The target was a cupin domain-containing protein from Actinomycetes, and the sequence used may represent only one domain of it.

Target sequence: MGIRRVVTGHDSTGKAIVVSDGEVPPGGRGPDSIWGADGPLTFPDAGGRPEFAGPLIPQPGGFHIIRIVFPPHFNPDDWADTTDPVRAAASAREQMAASVALVDDPNPPGTYGAPAGFTGLHATASMDCMMQVSGESVCVLEDAEIRLRPGDWLVLNGVVHAWRNDGDEDAALIGVVIGAEHKGAPRRG

Its site combined a helical surface, rich in alanine and other nonpolar residues, with neighboring loops and strands bearing several charged groups. The starting minibinder laid two helices across it. All the structures described here were computer models, and every binding outcome was predicted from them, not measured.

Starting binder sequence: SKIRRRIQMLMDIITELYYLLALYKRLYIEAGGTSPIYSRIIKTIKRKIKYYKREFIEALRKL

Predicted complex (target, then binder):
């Protein structure tokens, strides 16, 4: 069972119609990509656009509707909790290097200095409007933790954050990620 | 740069701490899972990891 998506638009005479009614393609290892545009919208829109194939974080004025699932006991810090010293060291170094590379990357389409990986902490040039659908998530900020229960909303305004699932079930969120123009580097330090 | 050199130094420190953490966790289990000495060492390593993770994140914020 996939995510049902109904898209509306216009026929050649301008009448409102259903353009498609089907399942969202599975996201594979990443979030499910429900709908999106990699920049400001223009109407009229017939609704027959190809599947959104842009970045997770779209260009300013774009949007990306996603579904994210964190498996039970998901905790970025626990990925290095092993008894194999060589694997633990290699994994930690790889995750830190990925975090540095994401901060170094000079703004690939729709993203901005997201140090994903090591602790899961990241920031993006986006407003992320997240809603907890099922299970519970913990959003970790620098000095606070926010527990989200089904029906709760969280608005992330480009802040450094991470995700954790302390529960025994999948934690599912729906999010609208709105690309933002970044008019200067965030204060750092 | 000085910040990049500090980041590399912090990466080296944290990498070694994760090596030691895994090693002492293995030793703790092999010793029966009750050794107060190994338990204390593991706790100390975890505290150091927490401290240096914070330093690493702070250094990244200065890039």
């Amino acid at each position: 069972m996939g995510i049902r998506r109904v898209v509306t638009g216009h026929d050649s005479t301008g009448k409102a119609i259903v353009v498609s009614d089907g399942e969202v393609p599975p996201g594979g290892r990443g979030p499910d990509s429900i709908w999106g545009a990699d920049g400001p919208l223009t109407f009229p829109d017939a609704g027959g656009r190809p599947e959104f194939a842009g970045p997770l974080i779209p260009q300013p004025g774009g949007f990306h509707i996603i579904r994210i699932v964190f498996p039970p006991h998901f905790n970025p810090d626990d990925w290095a909790d092993t008894t194999d010293p060589v694997r633990a060291a290699a994994s930690a170094r790889e995750q830190m290097a990925a975090s540095v590379a994401l901060v170094d990357d000079p703004n690939p389409p729709g993203t901005y200095g997201a140090p994903a990986g090591f602790t899961g902490l990241h920031a993006t040039a986006s407003m992320d409007c997240m809603m907890q659908v099922s299970g519970e998530s913990v959003c970790v900020l620098e000095d606070a933790e926010i527990r989200l229960r089904p029906g709760d909303w969280l608005v992330l305004n480009g802040v450094v954050h991470a995700w954790r699932n302390d529960g025994d079930e999948d934690a599912a969120l729906i999010g609208v990620v709105i690309g933002a123009e970044h008019k200067g580097a965030p204060r750092r330090g | 740069s000085k910040i990049r050199r500090r980041i590399q130094m912090l990466m080296d420190i944290i990498t070694e701490l994760y090596y030691l953490l895994a090693l002492y966790k293995r030793l703790y289990i092999e010793a029966g899972g009750t050794s107060p000495i190994y338990s204390r060492i593991i706790k100390t390593i975890k505290r150091k990891i927490k401290y240096y993770k914070r330093e690493f994140i702070e250094a990244l914020r200065k890039l």

The first variant combined I14Q and Y18A in the binder's first helix, where I14 had rested on target M96 and Y18 on target A88 and A92. The predicted effect was strongly negative. No reliable binding pose emerged, so new contacts could not be assigned. Making one side chain polar and shortening the other probably removed nonpolar cover from the target's helical surface, though neither swap was tested alone.

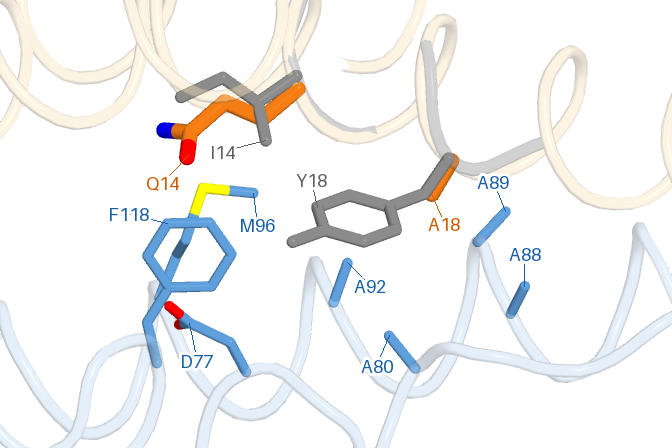
Y18A and I14Q laid onto the earlier pose near target A88, A92 and M96, with old side chains gray, new ones orange and target residues blue. Only one of the repeated predictions is pictured each time, with dashes for its possible hydrogen bonds; only those that persist from model to model count as bonds in the text.

R26K replaced an arginine near the end of the first helix that leaned against target T83 and P85. Predicted affinity was essentially unchanged, and the swap was not kept. Lysine touched only T83, suggesting that another long, positive side chain could serve here without reaching P85.

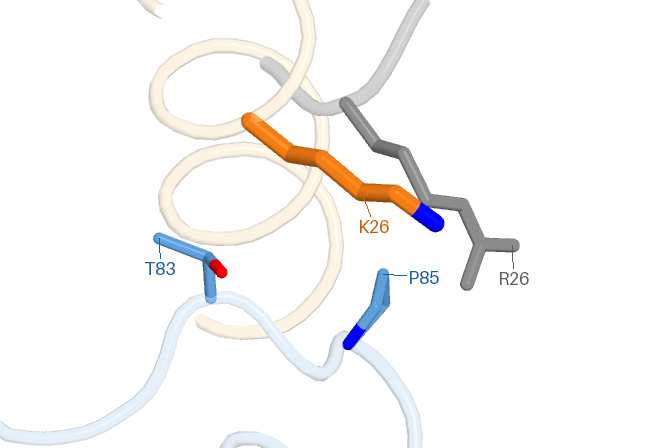
R26K beside target T83 and P85.

At the binder's C-terminus, L63M changed a leucine lying against target V103. The variant ranked about level with the starting design and was set aside. Methionine met the same valine, and either nonpolar side chain seemed adequate for this contact.

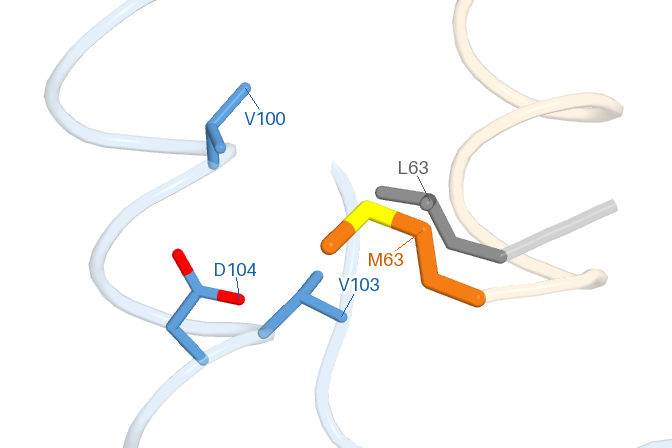
L63M near target V100, V103 and D104.

In the second helix, R54Y replaced an arginine that formed a salt bridge with target D143. This swap was expected to enhance affinity, and the variant became the best design so far. Tyrosine lay against target L121, E142 and V160 and hydrogen-bonded to the E142 backbone. Binder I57 also reached V160, and binder K50 gained a hydrogen bond to the E142 backbone. The side chain of E142 lost both its salt bridge with binder R61 and its unfavorable proximity to binder E58. A ring covering nonpolar surface was probably worth more than the ion pairs given up, which must compete with water.

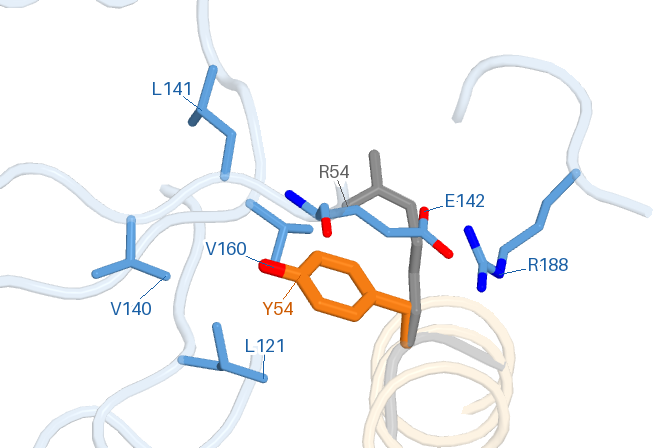
R54Y, with the old binder laid onto the new pose, among target L121, L141, E142 and V160.

Y54K and F56L then changed that tyrosine together with a phenylalanine nestled among target M96, S99, V100 and F118. The result was a far poorer predicted binder, and Y54 and F56 were retained. The model offered no dependable pose. Losing two broad aromatic surfaces was a plausible cause, but their shares could not be separated.

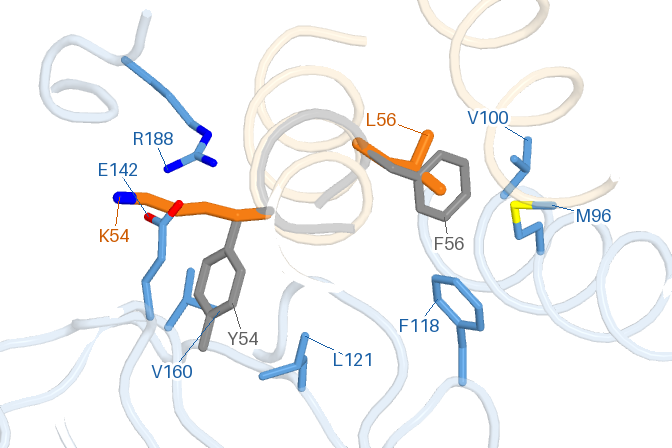
Y54K and F56L laid onto the earlier pose near target M96, V100, F118, L121 and V160.

D12E and K53Q altered one salt bridge on each helix: binder D12 had paired with target R93, while binder K53 had paired with target D77 and touched T119 and L121. The predicted effect was neutral, and neither swap was adopted. E12 found no stable partner, Q53 lay along target F118 and L121, and binder I14 reached F118. Both bridges appeared dispensable, unless the new packing offset their loss.

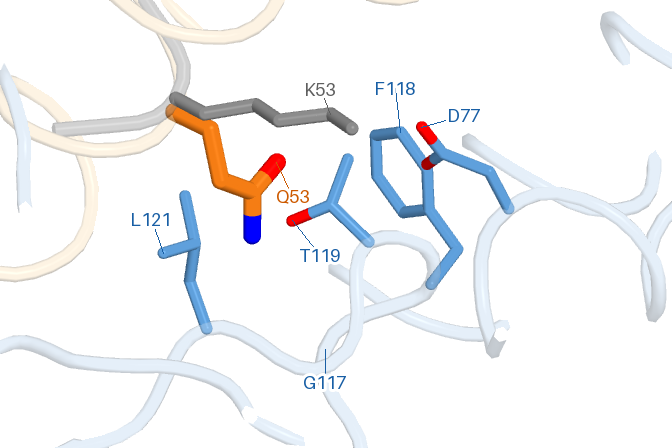
K53Q near target D77, F118, T119 and L121.

S35D, in the loop between the helices, was paired with K43E in the second helix. Neither original residue had a lasting contact with the target. The variant ranked higher and became the best design so far. The new acidic residues also stayed clear of the target, and the only added contact joined binder I14 to target F118. The contacts did not explain the gain, although reducing the binder's considerable positive charge might have helped.

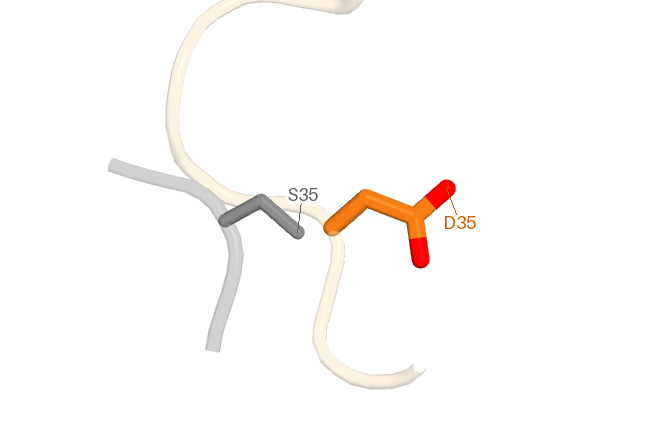
S35D, with no target residue close enough to be drawn.

Next came R40A and K50H, both in the second helix. R40 had no steady partner on the target, whereas K50 touched target E142, hydrogen-bonded to its backbone and formed a salt bridge with D143. The predicted effect was positive, so both swaps were carried forward. A40 remained off the interface, and H50 kept the E142 contacts without the bridge. Farther along, binder L60 gained target Y112, and binder R61 hydrogen-bonded to the backbone of target G110. Better seating of the helix end may have been responsible, but neither swap could be credited alone.

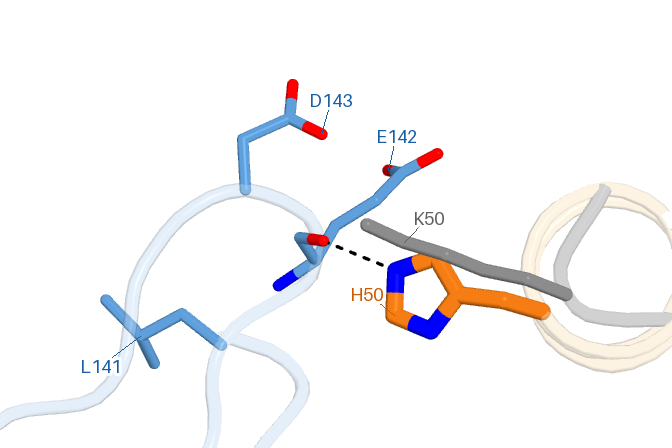
K50H beside target L141, E142 and D143.

I7V and E58D shortened a side chain on each helix. I7 had only grazed target V100, and E58 had rested against target R188. Together the swaps were expected to reduce affinity, and they were dropped. V7 and D58 kept the same partners and binder E55 gained packing on R188, but L60 left target Y112 and R61 lost its hydrogen bonds to target G110. The cost seemed to arise indirectly, through a loosened helix end.

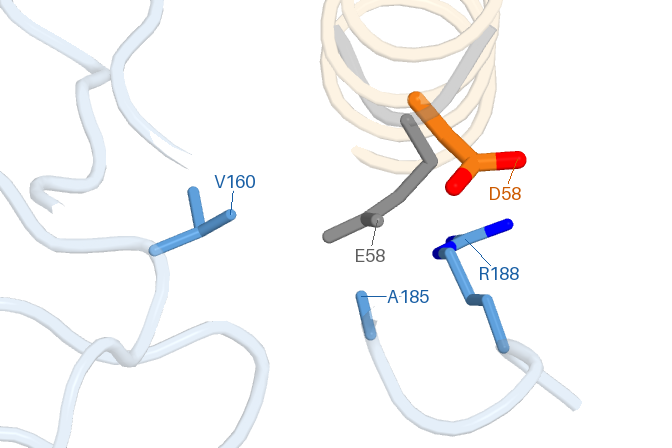
E58D near target V160, A185 and R188.

Another variant carried E55K and R61K. E55 had formed a salt bridge with target R188, while R61 had hydrogen-bonded to the backbone at target G110 and G158 and lain against Y112, A123, V160 and A185. It ranked far lower and was discarded. K55 paired with target E142 instead, and K61 touched only Y112. Lysine preserved the charge at position 61 but lacked arginine's flat, multiply hydrogen-bonding tip. That probably mattered, though the charge reversal at 55 may also have contributed.

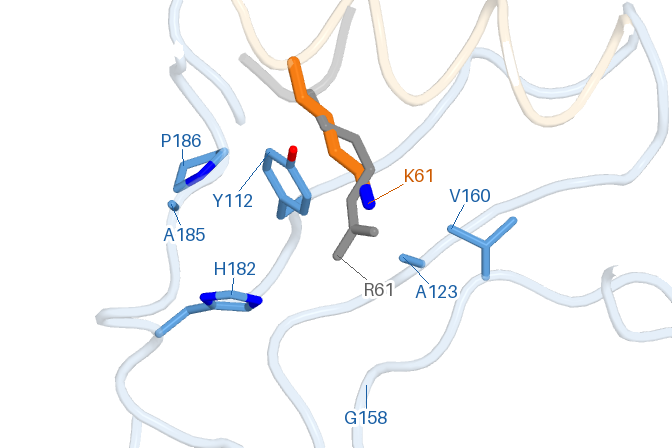
R61K among target Y112, A123, G158, V160 and A185.

Y54K was tried again, now with I57F. Both original residues had contacted target L121 and V160, with Y54 also engaging L141 and E142, and I57 touching Y112. Predicted affinity fell sharply, and the pair was rejected. The binder shifted, leaving K54 without a stable contact and F57 against target W79 and A114, while binder H50 lost target E142. Lysine probably could not replace the ring, and phenylalanine may have been too bulky for the isoleucine's place.

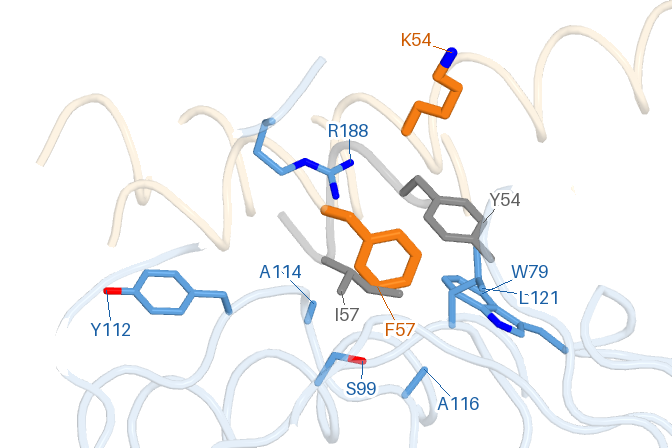
I57F and Y54K with target W79, Y112, A114 and L121.

A22F enlarged a first-helix alanine that sat against target T83 and P85. This single swap made a much poorer predicted binder, so alanine stayed. Phenylalanine kept both contacts and added target A88, but binder Y19 lost target A89, and distant R61 lost hydrogen bonds to target G110 and G158. The ring apparently acted as a wedge where the surfaces needed to approach closely.

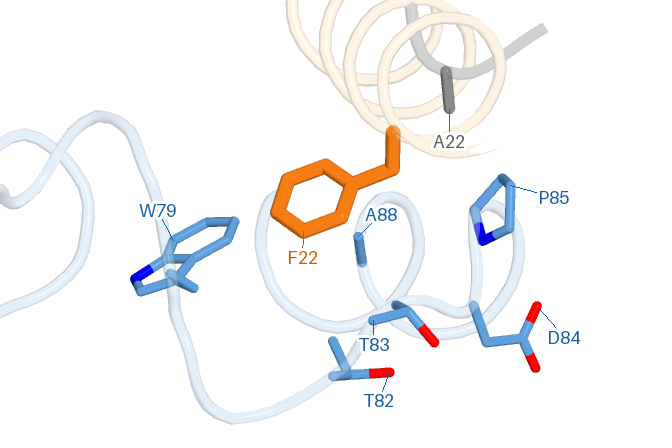
A22F against target T83, P85 and A88.

Y18L was combined with R26E. By this stage Y18 contacted target W79, A80, A88, A92 and F118, and R26 touched target P85. The swaps were expected to reduce affinity greatly and were not kept. In a shifted pose, L18 reached only W79 and A89, E26 had no steady partner, and binder T15, Y19 and A22 each lost a contact. Leucine may have been too small to span the patch, and a new negative charge near the target's acidic loop could have added to the penalty.

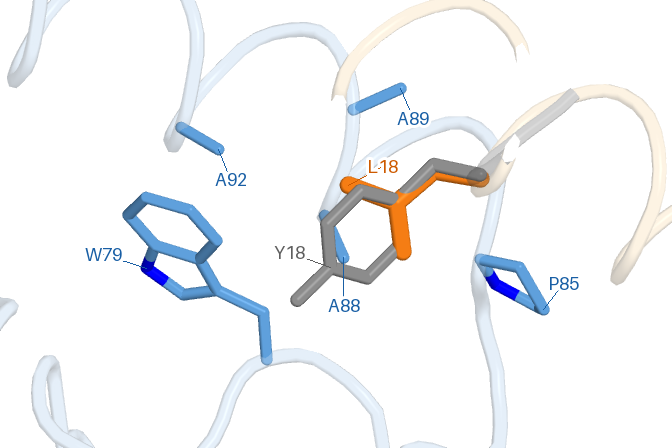
Y18L, with the old binder laid onto the new pose, near target W79, A88, A89 and A92.

R4M and K53T replaced an arginine that brushed target D104 and a lysine lying along target F118 and L121. This variant ranked lower, leaving the best design so far in place. M4 made no lasting contact, and T53 kept only L121. Binder H50 moved from the target E142 backbone to D77 and T119, and binder Y18 lost target W79. Since glutamine had been tolerated at 53, threonine's short, branched shape was a likelier problem than its lack of charge, although R4M could not be excluded.

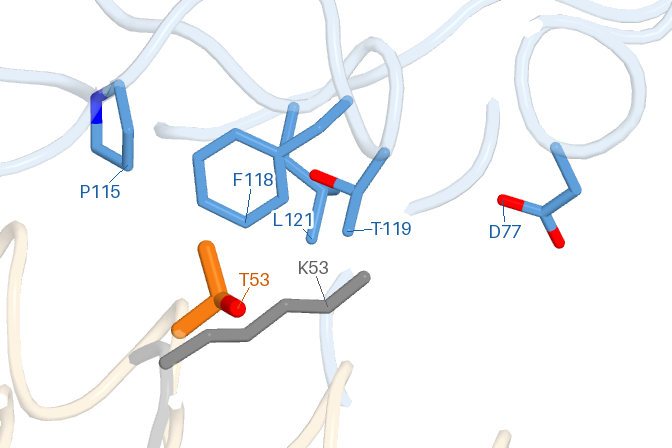
K53T near target D77, F118, T119 and L121.

F56M and L60F changed neighbors on one face of the second helix. Both original residues had touched target S99 and V100, with F56 also meeting M96 and F118, and L60 meeting V103 and Y112. The predicted effect was severely negative, and both swaps were abandoned. M56 retained only M96, F60 retained V100 and V103, and binder R61 lost target G110. Moving the aromatic bulk one turn along the helix probably spoiled the fit, even though both positions remained nonpolar.

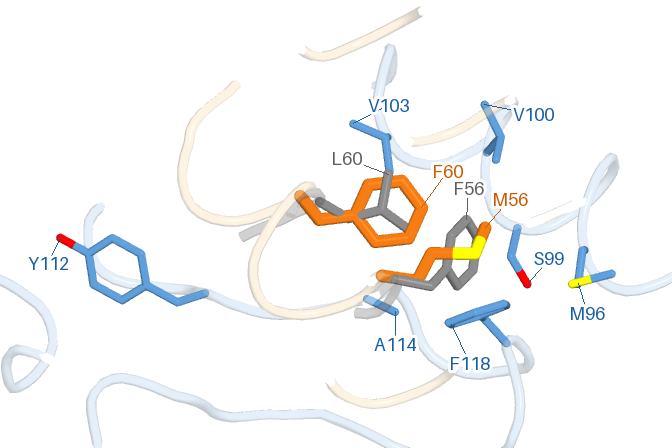
L60F and F56M among target M96, V100, V103, Y112 and F118.

The best design overall carried S35D, R40A, K43E, K50H and R54Y. It ranked far higher than the start, and its interface was modeled with confidence.

Final binder sequence: SKIRRRIQMLMDIITELYYLLALYKRLYIEAGGTDPIYSAIIETIKRKIHYYKYEFIEALRKL

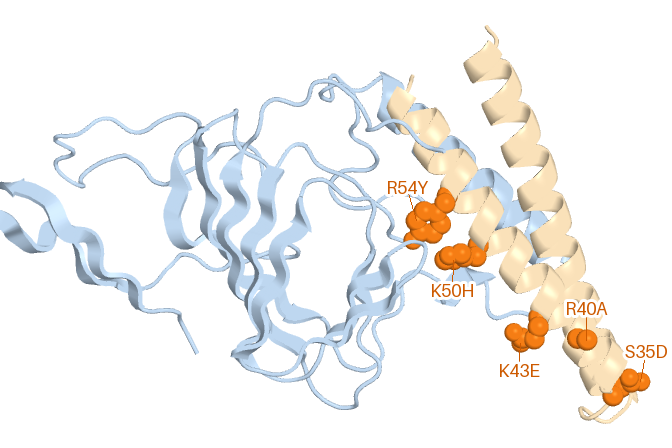
The final complex, with the target pale blue, the binder pale orange and side chains that differ from the start as orange spheres.

For this target, the predictions favored closely fitted nonpolar side chains supported by hydrogen bonds to the target backbone. On the binder's first helix, that meant a nonpolar residue at 14 against target M96, a broad ring at 18 over target W79, A88 and A92, and a small residue at 22 beside target P85. On the second, it meant tyrosine at 54 and isoleucine at 57 over target L121 and V160, phenylalanine at 56 and leucine at 60 around target V100, a long side chain at 53, and arginine at 61 reaching the backbone of target G110 and G158. Only positions 22 and 54 among these were tested singly, so the rest were less certain.

Binder positions 26 and 63 tolerated conservative swaps, several salt bridges appeared expendable, and the favored designs carried less positive charge away from the interface. The predictions argued against adding bulk at 22, 57 or 60, removing the rings at 18, 54 or 56, and assuming that lysine could stand in for arginine at 61.